A binder at this site had to cover exposed aromatic and methionine side chains while also accommodating the serine, lysines and glutamates among them. The target was the DNA starvation/stationary phase protection protein from Persicobacteraceae, and the binder a helical minibinder of 64 residues. All structures and binding changes here came from computation, and none was measured.

Target sequence: MKKTNIGMLPEHRKEVAMLLNTVLADEFALYIKTKKYHWNMGGMEFISLHKFLDELAEQQLELIDEIAERNLHIGEYAIGSLSAFQKLTNMVEDDEAKDVKEMIANLVNDHETLIRYLRAHADEVLDKYKDAGTNDYFIQWMEAHEKIAWMLRAHLS

Starting binder: SVEEKLAQIMRDFARMDELYAELFRLQNDPGGSQGDIEAVEAQIEEVFQRILREPDDAWEEYRQ

Predicted starting complex, target first:
């Protein structure tokens, strides 16, 4: 197999892959929580929100594919086991929330946690690792989650 | 404004819940019309797509 030669140092590709795999773990954890709340959100007055969470989960699956594929584009491998996700994620699991407002508050906190991670590392991947491509993805993913958090936060007013 | 867009999104969520209540009523009515069901389903889809599009629209006006 031909080695990756895309103008990134091998050690920089490894560092960026670690960041990407952390984001991947976070997105998977967020996907699971979104599906969990979607399954467990009941009542006629919450049907629209119930459907909206299902749509968010579909968008999150698309982001998951993008994150995993970016690892491959830079010549690294995406993680893909439950134990690897658990080890890397910054997300806090929730088995307790039963109230719709509590579920939405937890999701807002989760999206904001991922937003802060993406913001904190976006300049690093460009400046330290010279990876403008991953910087651009981090900004796009951060903005996508900012929009989602904004919409979810409105339900808490 | 961004605040006005968010308020519209929240009204759209409420509208969608109203439409689902109407849909369930029609589906459980022995005299219910398939055409009426399809019309409500189309309205639900239109409102849902508006909900999904509205955040992008709010951000687009600041990118120009």
């Amino acid at each position: 197999m031909k080695k990756t030669n895309i103008g990134m140092l091998p050690e920089h590709r490894k560092e960026v892959a670690m960041l990407l795999n952390t984001v991947l773990a976070d997105e998977f954890a967020l996907y699971i929580k979104t599906k969990k709340y979607h399954w467990n959100m009941g009542g006629m007055e919450f049907i629209s929100l119930h459907k909206f969470l299902d749509e968010l989960a579909e968008q999150q699956l698309e982001l998951i594919d993008e994150i995993a594929e970016r690892n491959l584009h830079i010549g690294e491998y995406a993680i893909g086991s439950l134990s690897a996700f658990q080890k890397l994620t910054n997300m806090v699991e929730d088995d307790e929330a039963k109230d719709v407002k509590e579920m939405i508050a937890n999701l807002v906190n989760d999206h904001e946690t991922l937003i802060r991670y993406l913001r904190a590392h976006a300049d690093e991947v460009l400046d330290k690792y010279k990876d403008a491509g991953t910087n651009d993805y981090f900004i796009q993913w951060m903005e996508a989650h900012e929009k989602i958090a904004w919409m979810l936060r409105a339900h808490l007013s | 404004s961004v605040e006005e867009k968010l308020a519209q999104i929240m009204r759209d969520f409420a509208r969608m819940d109203e439409l689902y209540a109407e849909l369930f009523r029609l589906q459980n009515d022995p005299g219910g019309s398939q055409g009426d069901i399809e019309a409500v389903e189309a309205q639900i889809e239109e409102v849902f797509q508006r909900i999904l599009r509205e955040p992008d629209d709010a951000w687009e006006e600041y990118r120009q």

The binder's first helix ran from target Trp150 and His155 past Ser48 to Met44. Its second lay along target Lys51, Phe52 and Glu55 and reached Trp150, Lys147 and Glu143. Each variant was built on the current lead, initially the starting binder, and its mutations were kept only if predicted binding improved.

Phe13Tyr+Phe48Gly changed two binder rings. Phe13 touched target Ser48, Leu49, Phe52 and His155, while Phe48 touched target Lys51, Phe52 and Glu55. Carrying both mutations, the binder formed a weaker predicted interaction than the current lead. It could not be placed reliably on the target. Losing a whole ring to glycine and adding a hydroxyl could each have contributed.

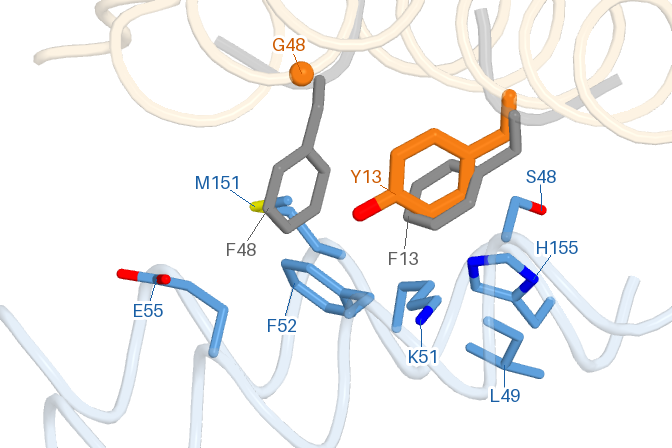
Phe13Tyr+Phe48Gly laid onto the earlier pose, with old side chains gray, new ones orange, and target residues, including Ser48, Phe52 and His155, blue. Throughout, dashed lines are the polar contacts of just the one model drawn; the text goes by what most predictions agree on, which may be fewer bonds.

Met16Ile+Phe48Tyr altered the same Phe48 along with Met16, which rested against target Ser48 and Lys51. By the model's reckoning, this variant was a weaker binder than the current lead. Its contacts were uncertain. Branched isoleucine may have fitted less easily than flexible methionine, or the tyrosine hydroxyl may have lacked room.

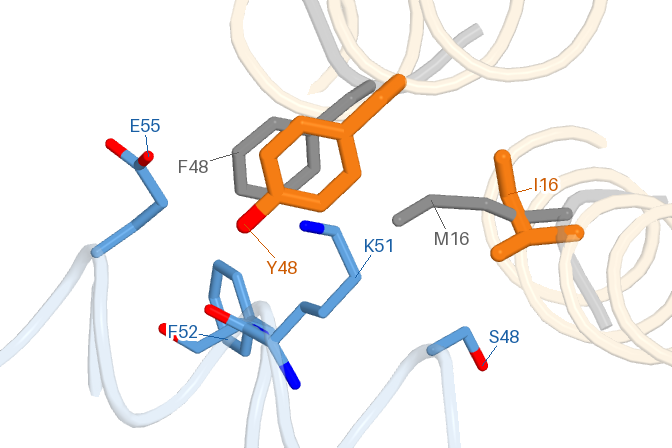
Met16Ile+Phe48Tyr beside target Ser48, Lys51, Phe52 and Glu55.

Phe13Pro replaced a residue that, besides its ring contacts, made a backbone hydrogen bond to target Ser48. With this mutation, the binder was expected to bind far less avidly. No dependable arrangement emerged. Proline lacks a backbone NH, so it probably distorted the first helix as well as removing the ring.

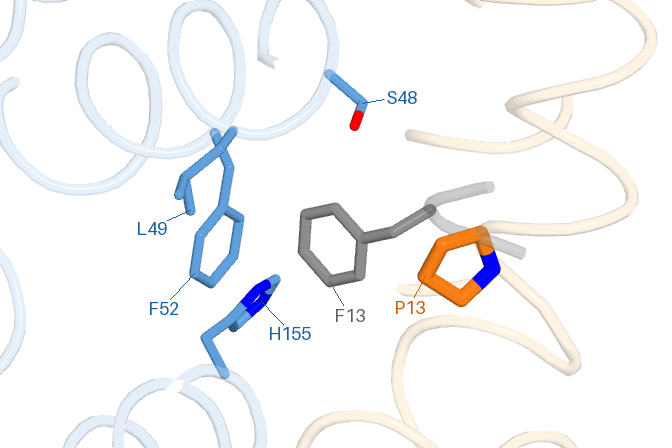
Phe13Pro overlaid on the earlier pose, near target Ser48, Leu49, Phe52 and His155.

Ala21Glu lengthened a first-helix residue that only grazed target Met44. The binder bearing it was predicted to stick about as well as the current lead, and it was not kept. Glu21 lay against Met44 and binder Asp17 reached target Glu45, but the second helix lost some contact with target Phe52, Glu55 and Trp150. The gains and losses may have cancelled.

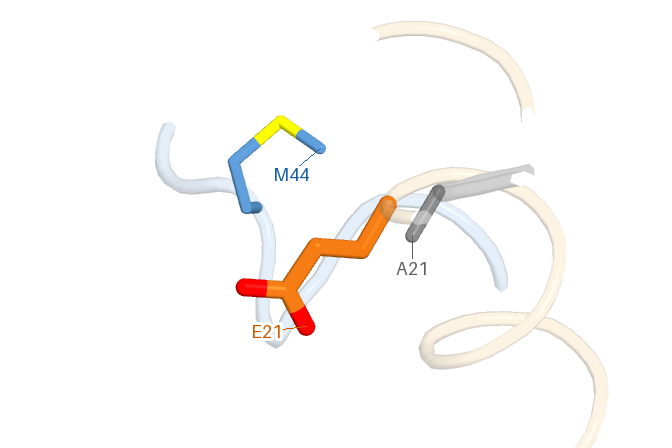
Ala21Glu next to target Met44.

Met10Ser shortened the side chain that covered target Ala154 and His155. Basically, it pushed computed binding downward. The model gave no firm placement, but a small polar serine probably could not cover the surface that methionine had.

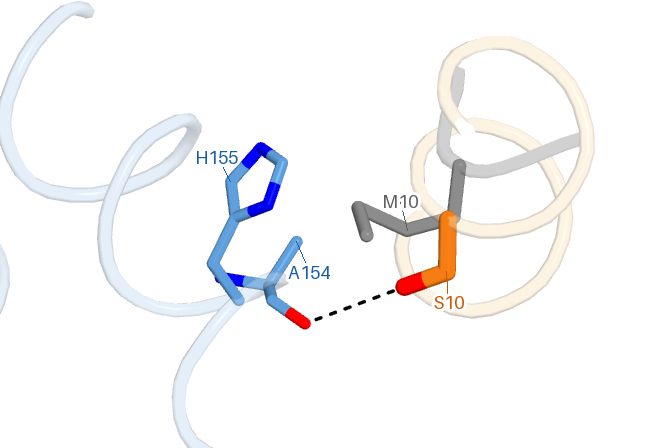
Met10Ser with target Ala154 and His155.

Asp17His replaced the aspartate that hydrogen-bonded to the backbone of target Ile47 and Ser48 and to the Ser48 side chain. With histidine there, the modelled interaction was far weaker than the current lead's. The new contacts were unresolved. A compact carboxylate suits the exposed NH groups at the start of a helix, and the bulkier ring likely could not reproduce that geometry.

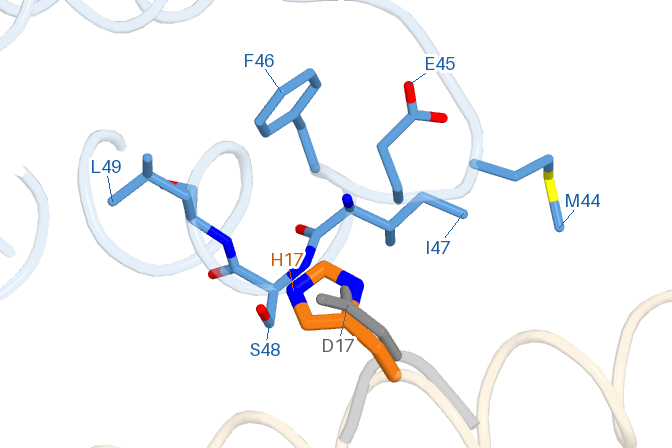
Asp17His superimposed on the earlier pose, beside target Met44 through Leu49.

Ile51Phe enlarged a second-helix residue touching target Phe52. The model reckoned this variant a weaker binder than the current lead and did not settle on a position for it. Aromatic rings can pair favorably, but this one may have been too large for the available space.

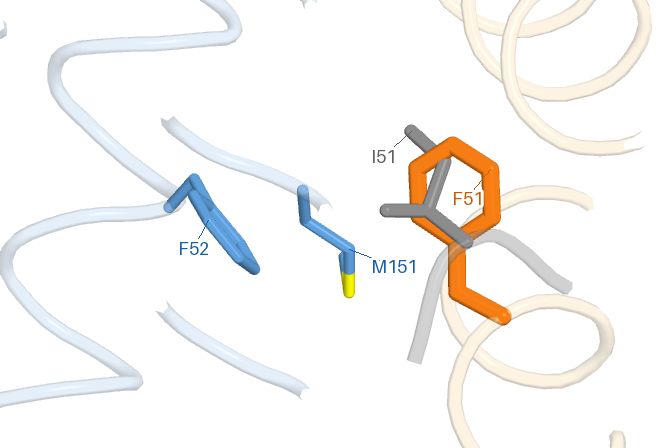
Ile51Phe laid onto the earlier pose, with target Phe52 and Met151.

Leu52Gly removed the binder side chain lying against target Phe52 and Glu55. The prediction was that this binder would hold the target less avidly. Its placement was unclear, though glycine plausibly cost both nonpolar contact and helix stability.

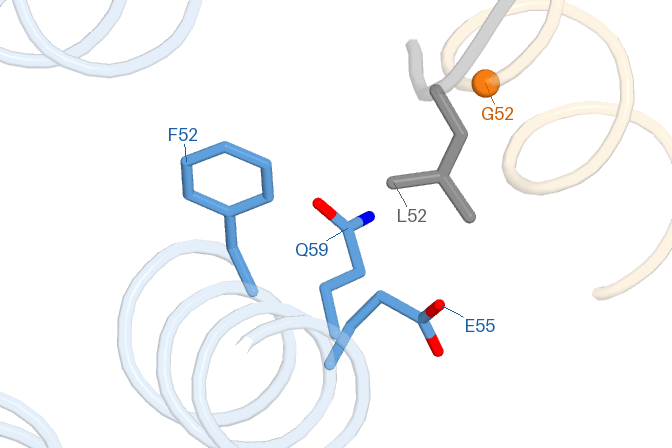
Leu52Gly overlaid on the earlier pose, near target Phe52, Glu55 and Gln59.

Leu6Asn+Asp17Tyr changed a leucine that leaned on target Trp150 and the aspartate bonded to target Ile47 and Ser48. In the model, the binder bearing this pair stuck worse than the current lead. No trustworthy complex resulted. A polar amide against tryptophan or a large ring at the hydrogen-bonding site could each have been responsible.

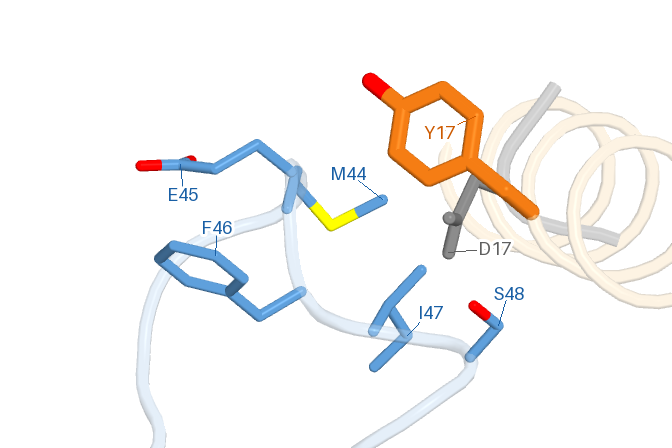
Asp17Tyr beside target Met44 through Ser48.

Leu52Val+Asp56Ala trimmed the leucine on target Phe52 and Glu55 and the aspartate that formed a salt bridge with target Lys147. In short, the pair pushed predicted binding down. The geometry remained uncertain. Valine has less reach than leucine and alanine cannot form a salt bridge, but the two effects were not separated.

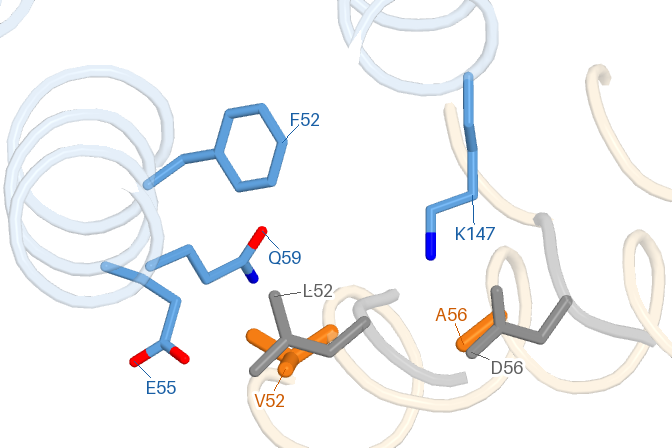
Leu52Val+Asp56Ala with target Phe52, Glu55, Gln59 and Lys147.

Phe13Arg exchanged the ring among target Leu49, Phe52 and His155 for a charged side chain. Carrying it, the binder formed a far weaker computed interaction than the current lead. It had no reliable placement. Burying a charge in these largely nonpolar surroundings would likely have been costly.

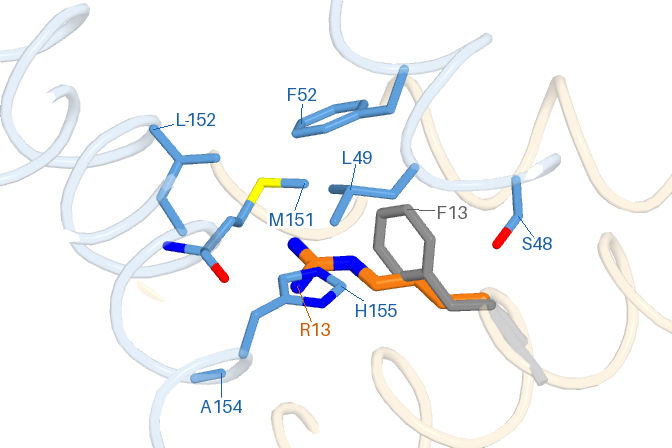
Phe13Arg superimposed on the earlier pose, among target Leu49, Phe52, Met151 and His155.

Phe48Met+Pro55Asn replaced the ring over target Lys51, Phe52 and Glu55 and the proline against target Trp150 and Met151. By the model's estimate, this variant was a weaker binder than the current lead. Its contacts could not be assigned. The loss of a flat ring, a polar amide on a hydrophobic patch, or both may have mattered.

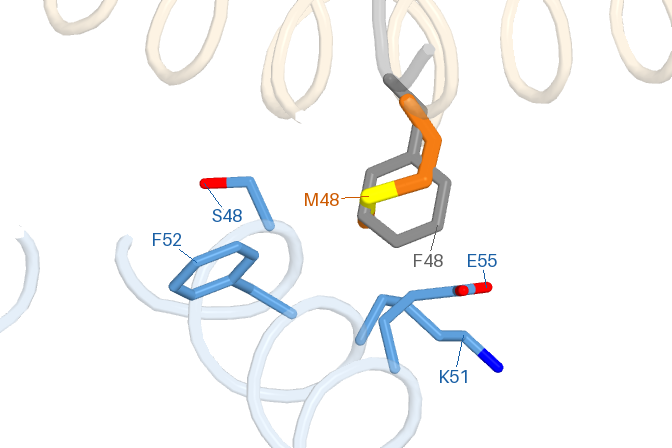
Phe48Met near target Ser48, Lys51, Phe52 and Glu55.

Phe13Tyr, now alone, added only a hydroxyl to the ring beside target Leu49, Phe52 and His155. With it, the binder was expected to bind less avidly. The complex was again poorly defined, but the result suggested a snug, nonpolar space with no place for a polar tip on the ring.

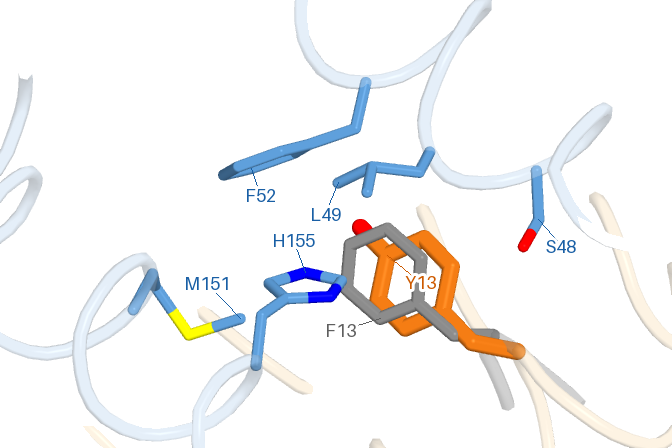
Phe13Tyr with target Ser48, Leu49, Phe52, Met151 and His155.

Ala58Arg put a long, charged side chain where a methyl group had met target Trp150. The binder bearing it was predicted to stick worse than the current lead, and its position was unresolved. Arginine can stack on tryptophan, but the helix may have passed too close here to allow that.

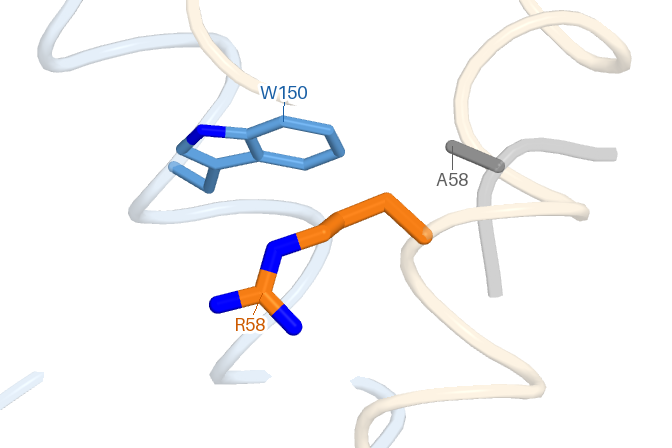
Ala58Arg next to target Trp150.

Gly35Ala+Tyr62Lys changed two second-helix residues, neither in steady contact with the target. Together they pushed modelled binding downward. No firm placement emerged, and the contacts did not explain the result.

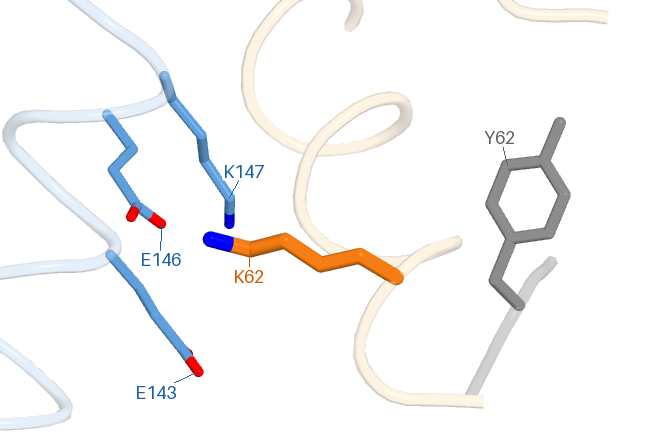
Tyr62Lys laid onto the earlier pose, near target Glu143, Glu146 and Lys147.

Pro55Phe replaced the second-helix proline that touched target Trp150 and Met151. Carrying it, the binder formed a far stronger predicted interaction, and this variant became the current lead. Phe55 kept both contacts and also reached target Phe52. Binder Trp59 and Tyr62 came against target Trp150, and binder Glu45 formed a salt bridge with target Lys51. Meanwhile, binder Ile9 left target Trp150 and Met151, and binder Phe13 left target Leu49. The new ring probably filled a hydrophobic space between the two target helices, and removing proline may also have steadied the binder's own helix.

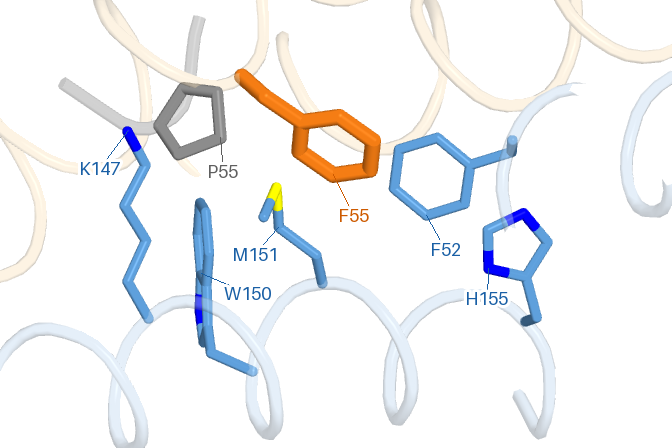
Pro55Phe among target Phe52, Lys147, Trp150, Met151 and His155.

Met10Phe+Tyr62His changed the methionine on target Ala154 and His155 and the tyrosine now touching target Trp150. By the model's reckoning, this variant was a stronger binder, and it became the current lead with Phe55 retained. Both new residues kept their predecessors' partners, and the salt bridge from binder Arg63 to target Glu143, seen in the starting design, was regained. Phe10 may have covered its patch more fully, which would fit the decline with serine, but neither mutation was tested alone.

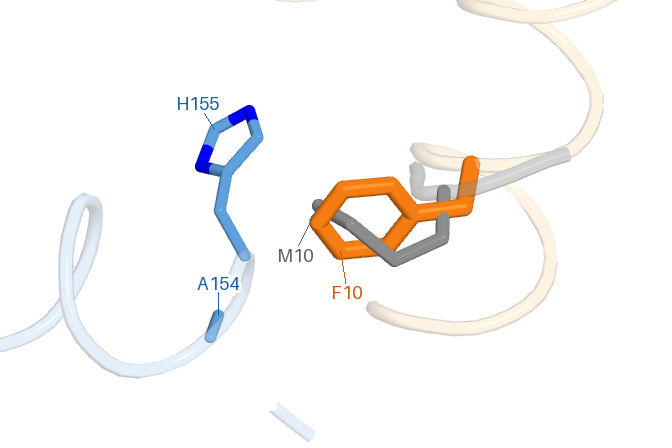
Met10Phe beside target Ala154 and His155.

Phe55Trp+Trp59Glu enlarged the ring on target Phe52, Trp150 and Met151 and replaced the tryptophan lying along target Glu146, Lys147 and Trp150. With this pair, the binder was predicted to bind less avidly, so the current lead stood. Trp55 added contacts with target Leu56, Lys147 and Ile148 and a hydrogen bond to the Lys147 backbone, and the first helix gained contact with target Trp150 and Met151. However, Glu59 did not reach target Glu146, and binder Leu52 lost target Phe52. Crowding at position 55, or trading a broad ring for a negative charge near target Glu146, may have outweighed the extra contacts.

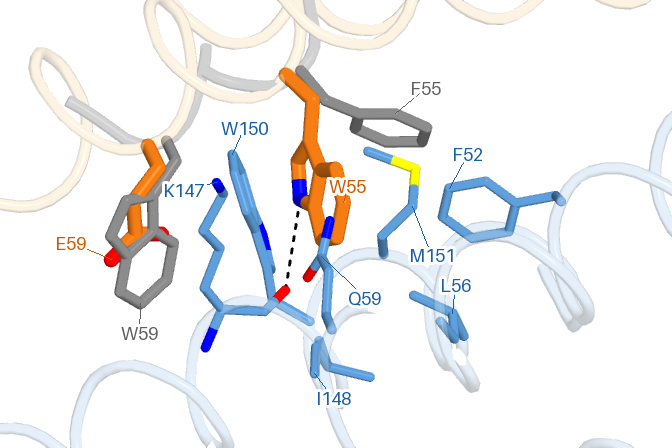
Phe55Trp+Trp59Glu with target Phe52, Leu56, Lys147, Ile148, Trp150 and Met151.

Gln8Arg+Asp17Asn altered a glutamine with no lasting target contact and the aspartate hydrogen-bonded to target Ser48. The binder bearing both was computed to stick about as well as the current lead, and neither was kept. Arg8 likewise found no steady partner. Asn17 hydrogen-bonded to the backbone of target Glu45 and Ser48 and to the Ser48 side chain. Set beside the histidine and tyrosine variants, this suggested that compact shape and hydrogen bonding mattered more than charge at position 17.

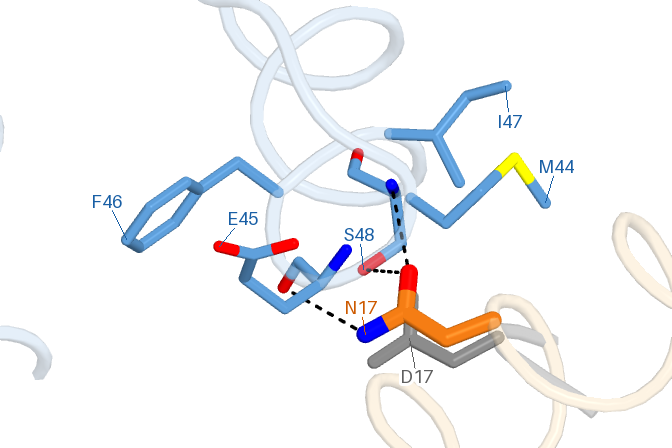
Asp17Asn near target Met44 through Ser48.

The best design overall carried Met10Phe+Pro55Phe+Tyr62His. It was predicted to bind far better than the starting binder, and its interface was modelled with confidence.

Final binder: SVEEKLAQIFRDFARMDELYAELFRLQNDPGGSQGDIEAVEAQIEEVFQRILREFDDAWEEHRQ

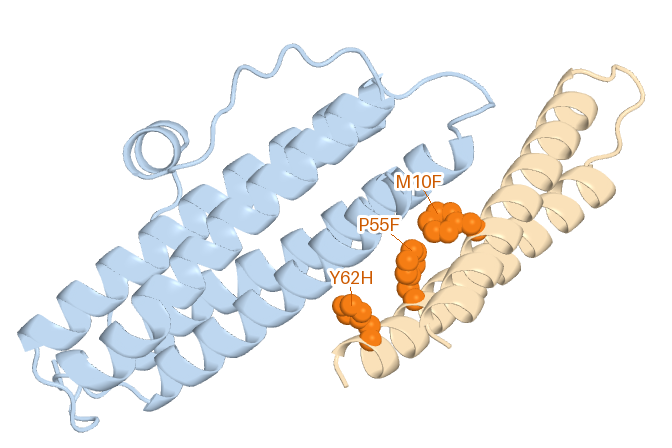
The whole final complex, with the target pale blue, the binder pale orange and the side chains of Met10Phe+Pro55Phe+Tyr62His as orange spheres.

Taken together, the predictions favored a binder that covered target Phe52, Trp150, Met151 and His155 with well-fitted hydrophobic side chains. The clearest evidence was for phenylalanine at binder positions 55 and 13. The former gave a large gain alone, and the latter outperformed tyrosine, arginine and proline. Around them, the predictions favored a large nonpolar residue at 10, leucine at 52 and a small residue at 58. Binder Leu6, Met16, Phe48, Trp59 and His62 also lined the interface, but were changed only in pairs, so their individual value remained uncertain.

On the polar side, the predictions favored a compact hydrogen-bonding residue, aspartate or asparagine, at binder position 17 opposite target Ser48. Salt bridges from binder Glu45, Asp56 and Arg63 to target Lys51, Lys147 and Glu143, respectively, edged the final interface. The changes to avoid were polar groups or proline at 13, rings at 17, extra bulk at 51 or 58, and shrinking the nonpolar side chains at 10 or 52.